Mutating a minibinder against dephospho-CoA kinase

The target was dephospho-CoA kinase from the FCB group.

Target sequence: MGRRGPAGRVASQAQAEGPSRTEIWRIEGRTLTIGVTGSIGSGKSTLCRLFGEWGATVLDADRMAHLALEEPAVQAQIVSRFGQDLVTAGEMDRRELGRLAFGSDENREALTDIVWPAVGRFLKVGVEEANPDRPIVIEAPVLLEWGDPDGLCEVVVVVTAPEAIRVARTVERLGISEEEVRERARHQMPEAEKIEHADHVIANDADLDTLRGRARRLWETLTE

Starting binder: MLELFNKKLKNPKVQKLIIEFFLEQMAYLFEKYAESESEEEKKRIIKLIIKTIEKYGEVFKRML

A model of the two together, with the target as the first chain:
Amino acid sequence: MGRRGPAGRVASQAQAEGPSRTEIWRIEGRTLTIGVTGSIGSGKSTLCRLFGEWGATVLDADRMAHLALEEPAVQAQIVSRFGQDLVTAGEMDRRELGRLAFGSDENREALTDIVWPAVGRFLKVGVEEANPDRPIVIEAPVLLEWGDPDGLCEVVVVVTAPEAIRVARTVERLGISEEEVRERARHQMPEAEKIEHADHVIANDADLDTLRGRARRLWETLTE
Amino acid sequence: MLELFNKKLKNPKVQKLIIEFFLEQMAYLFEKYAESESEEEKKRIIKLIIKTIEKYGEVFKRML
């Protein structure tokens, strides 16, 4: 029943396929778990909110990463890798940690390798606690970089948008410069590579009503 | 952890996952204690062990 991915990745097609993943999911008795990812500014959180409104349990991996930073053993691992300057009076300096993460691919990878085992544990707890009769959505900006080593996500959805749109949205939302947005994006997997690993791709390149329509069609494909 | 879920932790599979994560963290901290050559660092690690035990003690109470 390992139909999630052929060698490499499942093709990004939502139509003209054999039995839907929902049909396979229902037959196998497993809770449908959808991983949603996308580059900064793509609008993955908007897609996840829509799925939540339609009945999904949404698990927010960014929030779980923030909680993981409160674990003493995670903090100890960060200090071991990056130095004691990140901890003051037993508290993690999240601003400096953010600067390290955005400053190089090596630092981002090291930090992800330290934090995301804990995030993965929190996600497993969330999946086990969720109502098994409802689909689960895992919202994770670094889903593919992390790799989902326990195979929690049966389906991977990538939300895309043109770079100019992603940059403009991020500037508006965060109030940071366009240069800073582009620098943060440089340390993420390129969108084209994310698309190669997606089971489904949803473009968020227009207004909310357009996204809602695309999301609804995908939702019906996955759950009906 | 606790903020992700409502207050009750009655599901045995969830209890197991939480206990496993606690044990993994303790194993890491004990290993770091054993590897440390500095008494000051050993004291810092002991404090982290205590913090972990206190945090998860409150979590474990919710399993009762």

Every structure and binding effect described here was predicted by computation, not measured.

The first design changed the binder's Glu20 to Asn, Phe21 to Leu and Leu48 to Ile. In helix 1, Glu20 had formed a salt bridge with target Arg121, and Phe21 had nestled among target Glu71, Ala118, Arg121 and Phe122. Leu48, in helix 2, had touched target Pro72. Predicted binding was far weaker, and no reliable complex emerged. Losing a charge pair and an aromatic ring side by side may have undermined the interface.

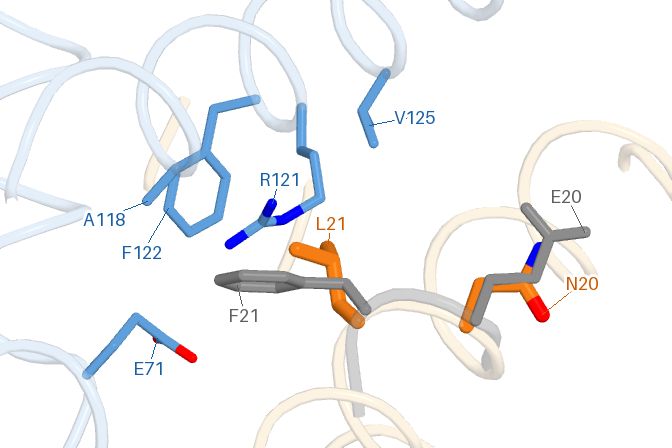
Phe21 to Leu and Glu20 to Asn near target Glu71, Arg121 and Phe122, with old side chains gray, new ones orange and target residues blue. Here and below, any dashes link polar atoms that lie close in one sampled model; the description keeps to bonds found in a majority of the models.

Again from the start, binder Leu17 went to Glu and Tyr28 to Arg. Leu17 had rested on target Lys124 and Val125, and Tyr28 on target Ala76 and Gln77. The result was a large predicted loss. The binder could not be placed with confidence, perhaps because both mutations put charges where uncharged side chains had packed.

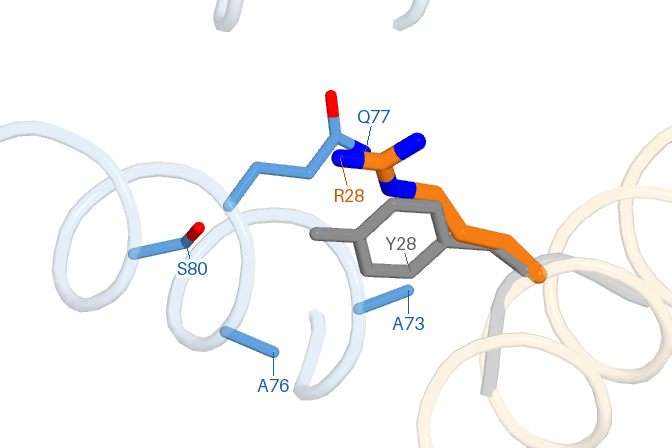
Tyr28 to Arg, overlaid on the earlier pose, near target Ala76 and Gln77.

Binder mutations Val14 to Met, Phe21 to Ala and Lys55 to Arg came next. Val14 had touched target Glu128 and Glu129, Phe21 the patch around target Phe122, and Lys55 had paired with target Glu71. The predicted effect was strongly negative. No dependable structure resulted, and removal of the ring was a plausible but unisolated cause.

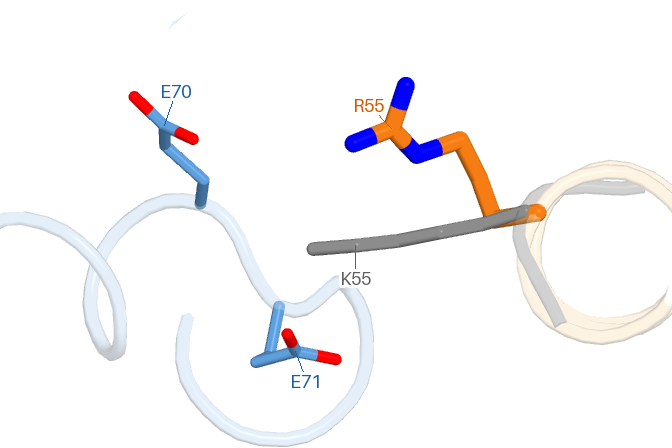
Lys55 to Arg, overlaid on the earlier pose, beside target Glu70 and Glu71.

The next design changed binder Leu4 to Glu, Phe5 to Arg and Tyr28 to Phe. In the N-terminal loop, Leu4 had contacted target Met64, Leu67 and Phe122, and Phe5 target Val125, Gly126 and Glu129. Tyr28 had covered target Ala76 and Gln77. Predicted binding was much weaker, with the binder's position uncertain. Charging the hydrophobic loop residues seemed a likelier cause than losing a hydroxyl.

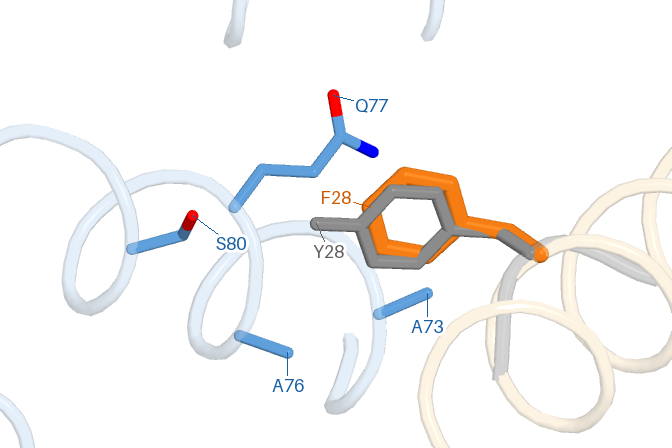
Tyr28 to Phe, overlaid on the earlier pose, near target Ala76 and Gln77.

Binder Met1 went to Arg, Phe21 to Met and Glu24 to Asp. Met1 and Phe21 had both touched target Phe122, while Glu24 had made a salt bridge to target Arg121. A large predicted loss followed, without a trustworthy complex. Packing around Phe122 may have suffered, and the shorter acid may have reached Arg121 less easily.

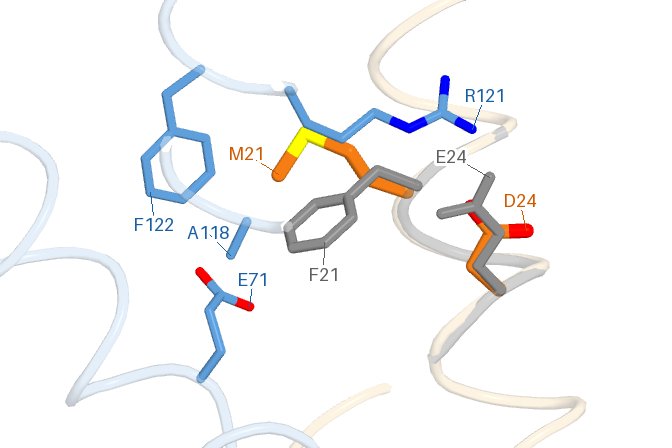
Phe21 to Met and Glu24 to Asp, overlaid on the earlier pose, near target Arg121 and Phe122.

Another design combined binder Phe21 to Asp, Lys51 to Leu and Lys55 to Met. Phe21 and Lys55 had both engaged target Glu71, whereas Lys51 had only grazed target Pro72 and Gly90. Predicted binding was far weaker, and the binding mode was unresolved. Placing an acid near Glu71 while removing its positive partner probably created repulsion.

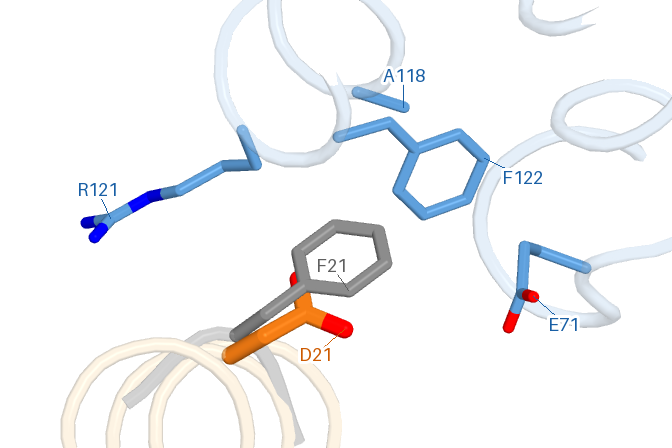
Phe21 to Asp, overlaid on the earlier pose, near target Glu71, Arg121 and Phe122.

Still from the start, binder Asn6 went to Ser, Leu17 to Ile and Lys51 to Gln. Asn6 had lacked a steady partner, Leu17 had lain against target Lys124 and Val125, and Lys51 had brushed target Pro72 and Gly90. This gave a predicted gain and became the incumbent, the design on which later mutations were made. Ser6 hydrogen-bonded to target Glu129, Ile17 added target Arg121 to its contacts, and binder Val14 reached target Val125, while Gln51 stayed marginal. The new bond or the extra packing could have been responsible.

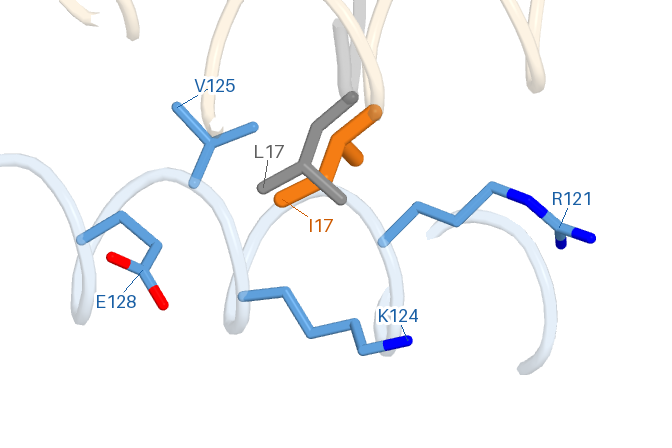
Leu17 to Ile beside target Arg121, Lys124 and Val125.

On this incumbent, Gln25 went to Asn, Tyr28 to Trp and Leu48 to Gln. Gln25 had hydrogen-bonded to target Glu71 and touched target Ala73, Tyr28 had covered target Ala76 and Gln77, and Leu48 had met target Pro72. The predicted effect was strongly negative. Trp28 kept the same partners, but the shorter Asn25 lost the hydrogen bond and Gln48 shifted from Pro72 to Ala76. Those changes may have outweighed a new hydrogen bond from binder Lys32 to target Ser80.

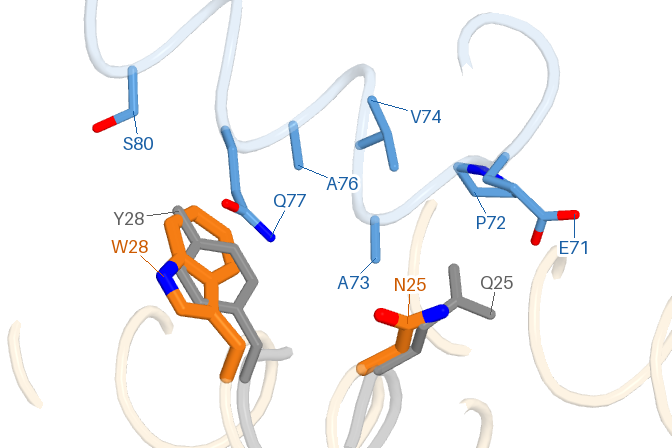
Tyr28 to Trp and Gln25 to Asn near target Glu71, Ala73, Ala76 and Gln77.

Binder Met1 to Lys, Asn11 to Lys and Lys55 to Arg were tried together. Met1 had leaned on target Phe122, Asn11 had hydrogen-bonded to the backbone of target Glu128, and Lys55 had paired with target Glu71. Predicted binding came out much weaker. The backbone bond and salt bridge survived, but Lys1 found no stable contact, binder Leu4 left target Met64, and binder Gln25 lost its bond to Glu71. The added charge may have loosened the loop from its hydrophobic patch.

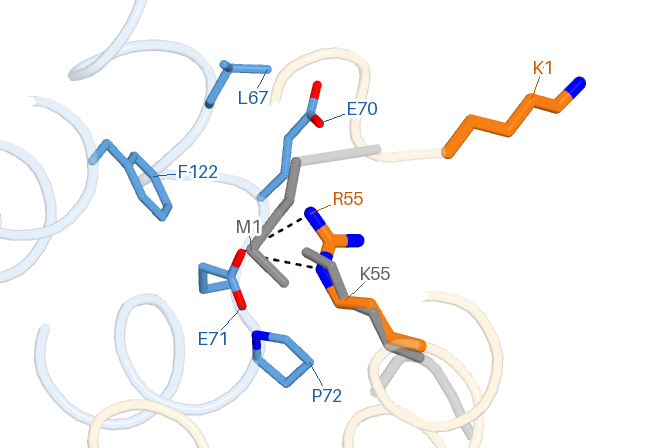
Lys55 to Arg and Met1 to Lys with target Leu67, Glu71 and Phe122.

Next, binder Phe21 went to Tyr and Leu48 to Trp. Phe21 had contacted target Glu71, Ala118, Arg121 and Phe122, and Leu48 only target Pro72. Predicted binding was stronger, and both mutations were carried forward. Tyr21 kept the same neighbors, while Trp48 spread across target Pro72, Gln75, Ala76 and Val79, and binder Arg44 gained a hydrogen bond to target Gln84. The broad indole ring was the likeliest contributor, although it was never tested alone.

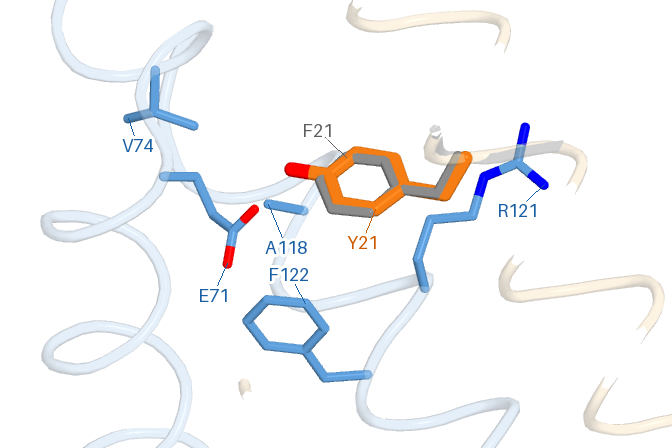
Phe21 to Tyr among target Glu71, Ala118, Arg121 and Phe122.

The following design changed binder Tyr21 to Asp, Tyr28 to Gly and Lys32 to Arg. The tyrosines had covered the patches around target Phe122 and Ala76, respectively, and Lys32 had skimmed target Ser80. The predicted loss was large. No convincing complex formed, probably because helix 1 had lost two broad packing surfaces and gained a helix-destabilizing glycine.

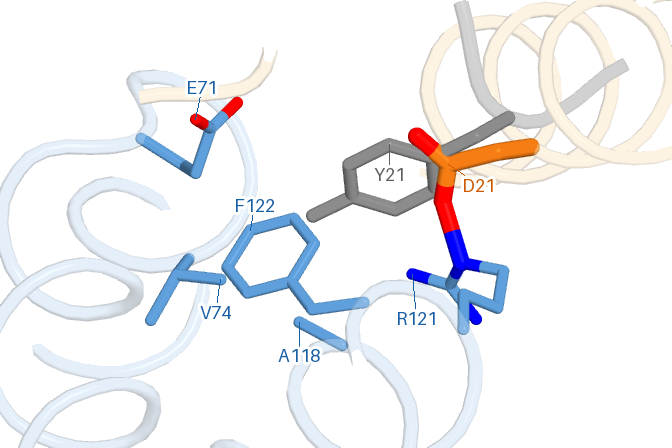
Tyr21 to Asp near target Glu71, Arg121 and Phe122.

Binder Val14 then went to Arg and Ile17 to Phe. Val14 had touched target Val125, Glu128 and Glu129, and Ile17 target Lys124 and Val125. Predicted binding was far weaker. Arg14 made a salt bridge with Glu129, and Phe17 met target Arg121, Phe122 and Val125. However, binder Asn11 and Gln25 lost their hydrogen bonds and binder Tyr21 left Arg121, suggesting that the bulkier side chains displaced the helix.

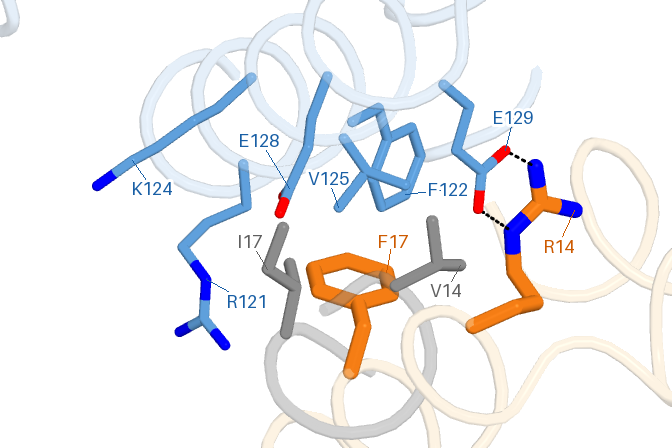
Ile17 to Phe and Val14 to Arg near target Phe122, Val125 and Glu129.

Another design joined binder Val14 to Ala, Tyr21 to Ile and Lys32 to Leu. Val14 had sat against target Val125, Glu128 and Glu129, Tyr21 against target Glu71, Ala118, Arg121 and Phe122, and Lys32 lightly against target Ser80. Predicted binding was essentially unchanged, so the incumbent stayed. Ala14 kept only Glu129, Ile21 kept Arg121 and Phe122, and Leu32 remained peripheral. New contacts from binder Leu9, Ile18 and Gln25 to target Glu129, Val125 and the Ala73 backbone may have compensated. In this setting, position 21 did not require a ring.

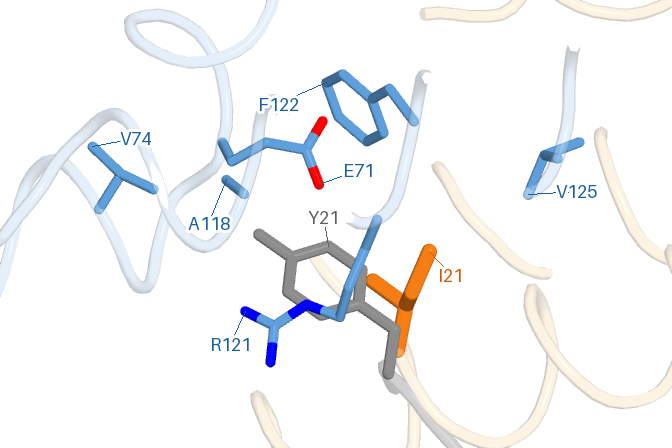
Tyr21 to Ile near target Glu71, Arg121 and Phe122.

Binder Leu29, which had touched target Ala73, went to Tyr, and Lys55, the salt-bridge partner of target Glu71, went to Gln. The predicted effect was negative. Tyr29 added a hydrogen bond to the Ala73 backbone, but Gln55 offered Glu71 only a hydrogen bond, and binder Gln25 lost its own. Poorer pairing with this acid was the likely cost.

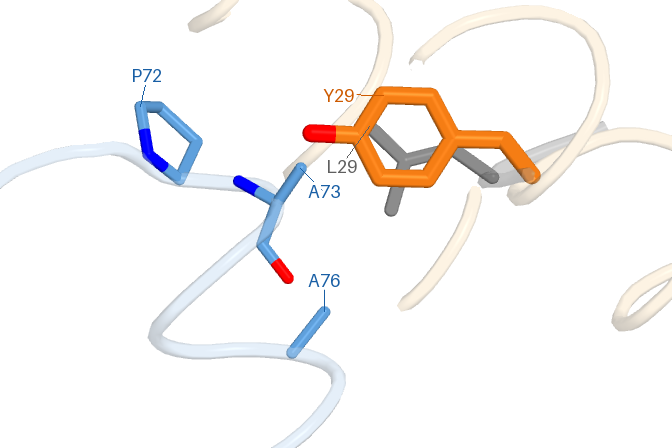
Leu29 to Tyr beside target Pro72, Ala73 and Ala76.

The next mutations were binder Val14 to Ala, Gln25 to Asp and Arg44 to Gln. Val14 had contacted target Val125, Glu128 and Glu129, while Gln25 and Arg44 had hydrogen-bonded to target Glu71 and Gln84, respectively. A predicted gain made this the incumbent. Asp25 formed a salt bridge with target Arg121, Ala14 retained Glu128 and Glu129, and Gln44 made only glancing contact. Binder Leu9 reached Glu129, and binder Ile18 and Tyr21 reached Val125 as Ile17 left it. Tyr21 also left target Ala118 and Phe122. The added charge pair and a resettling of the helix around the small alanine may both have helped.

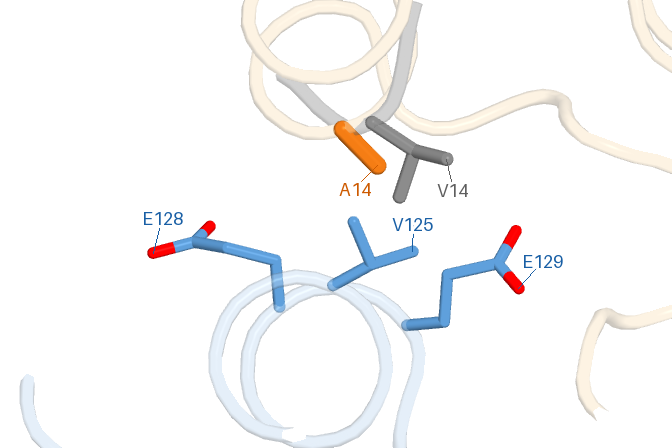
Val14 to Ala beside target Val125, Glu128 and Glu129.

From there, binder Leu9 went to Pro, Tyr21 to Phe and Tyr28 to Trp. Leu9 had rested on target Glu129, Tyr21 on target Arg121 and Val125, and Tyr28 on target Ala76 and Gln77. Predicted binding was weaker. Both rings kept their partners and Trp28 added target Ser80, but Pro9 scarcely reached Glu129. Binder Trp48 gained target Val87 while losing a hydrogen bond to target Gln75. The lost interactions may have mattered more than the added packing.

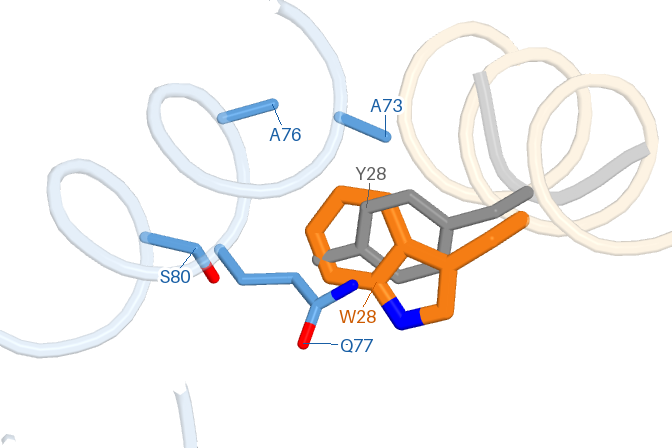
Tyr28 to Trp near target Ala76, Gln77 and Ser80.

Binder Met1 to Phe, Tyr28 to Ser and Glu41 to Val followed. Met1 had touched target Glu71 and Phe122, Tyr28 target Ala76 and Gln77, and Glu41 target Gln84. The design showed a large predicted loss. Val41 kept Gln84 and Phe1 kept Phe122, but binder Phe5 lost Phe122 and Ser28 had no lasting contact. The missing ring at position 28 was a likely cause, possibly alongside crowding in the loop.

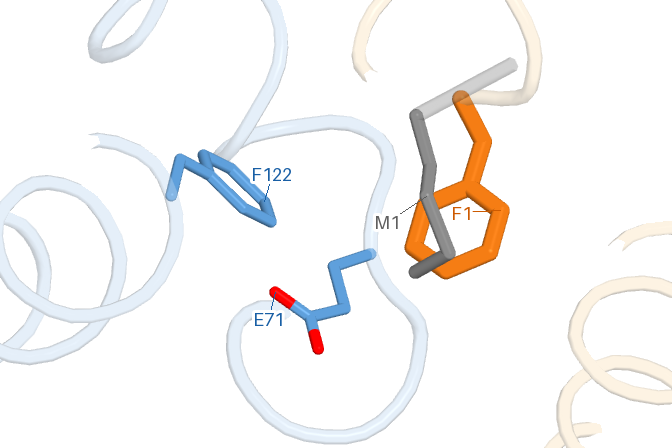
Met1 to Phe with target Glu71 and Phe122.

Binder Tyr28 went to Asp together with Tyr56 to Trp. Tyr28 had lain over target Ala76 and Gln77, while Tyr56 had only brushed target Arg121. Predicted binding was much weaker. Asp28 held no steady contact, Trp56 merely grazed target Glu71, and packing shifted elsewhere, with binder Tyr21 trading target Val125 for Ala118. A short acid probably could not replace the tyrosine's surface.

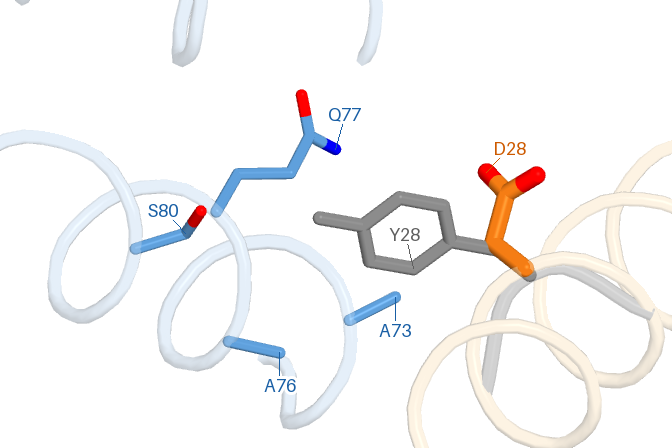
Tyr28 to Asp near target Ala73, Ala76 and Gln77.

The best design overall carried Asn6 to Ser, Val14 to Ala, Leu17 to Ile, Phe21 to Tyr, Gln25 to Asp, Arg44 to Gln, Leu48 to Trp and Lys51 to Gln. Its predicted binding was far stronger than the start's, and its interface was modelled with confidence.

Final binder: MLELFSKKLKNPKAQKIIIEYFLEDMAYLFEKYAESESEEEKKQIIKWIIQTIEKYGEVFKRML

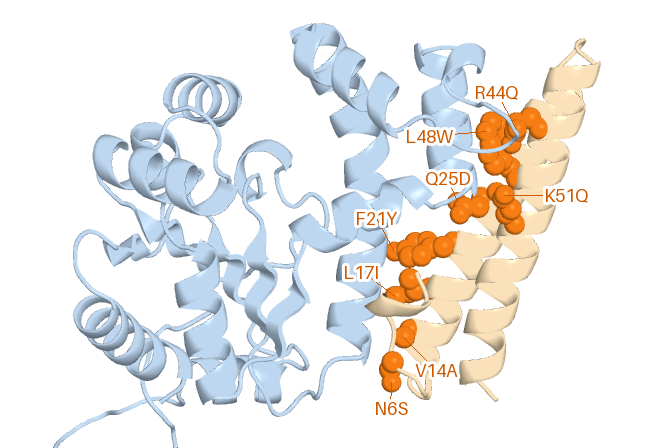
The final complex, with the target pale blue, the binder pale orange and side chains that differ from the start as orange spheres.

Because mutations always came in groups, the preferences at single positions remained inferences. The predictions favored hydrophobic binder residues at 1, 4 and 5 over target Met64, Leu67, Phe122 and Val125. Along helix 1 they favored a small residue at 14 against target Glu128 and Glu129, aliphatic residues at 17 and 18 by target Lys124 and Val125, and a sizeable uncharged residue at 21 against target Arg121. Binder Tyr28 over target Ala76 and Gln77, and binder Trp48 across target Pro72, Gln75, Ala76 and Val79, supplied broad aromatic packing. The favored charges were acids at binder 24 and 25 for target Arg121, and lysine at binder 55 for target Glu71.

The predictions disfavored designs that put charges at binder 1, 4, 5, 17 or 21, enlarged 14 and 17 together, or neutralized 55. Every design that replaced Tyr28 also fared worse, even with another ring, and a new salt bridge or hydrogen bond did not by itself ensure a predicted gain.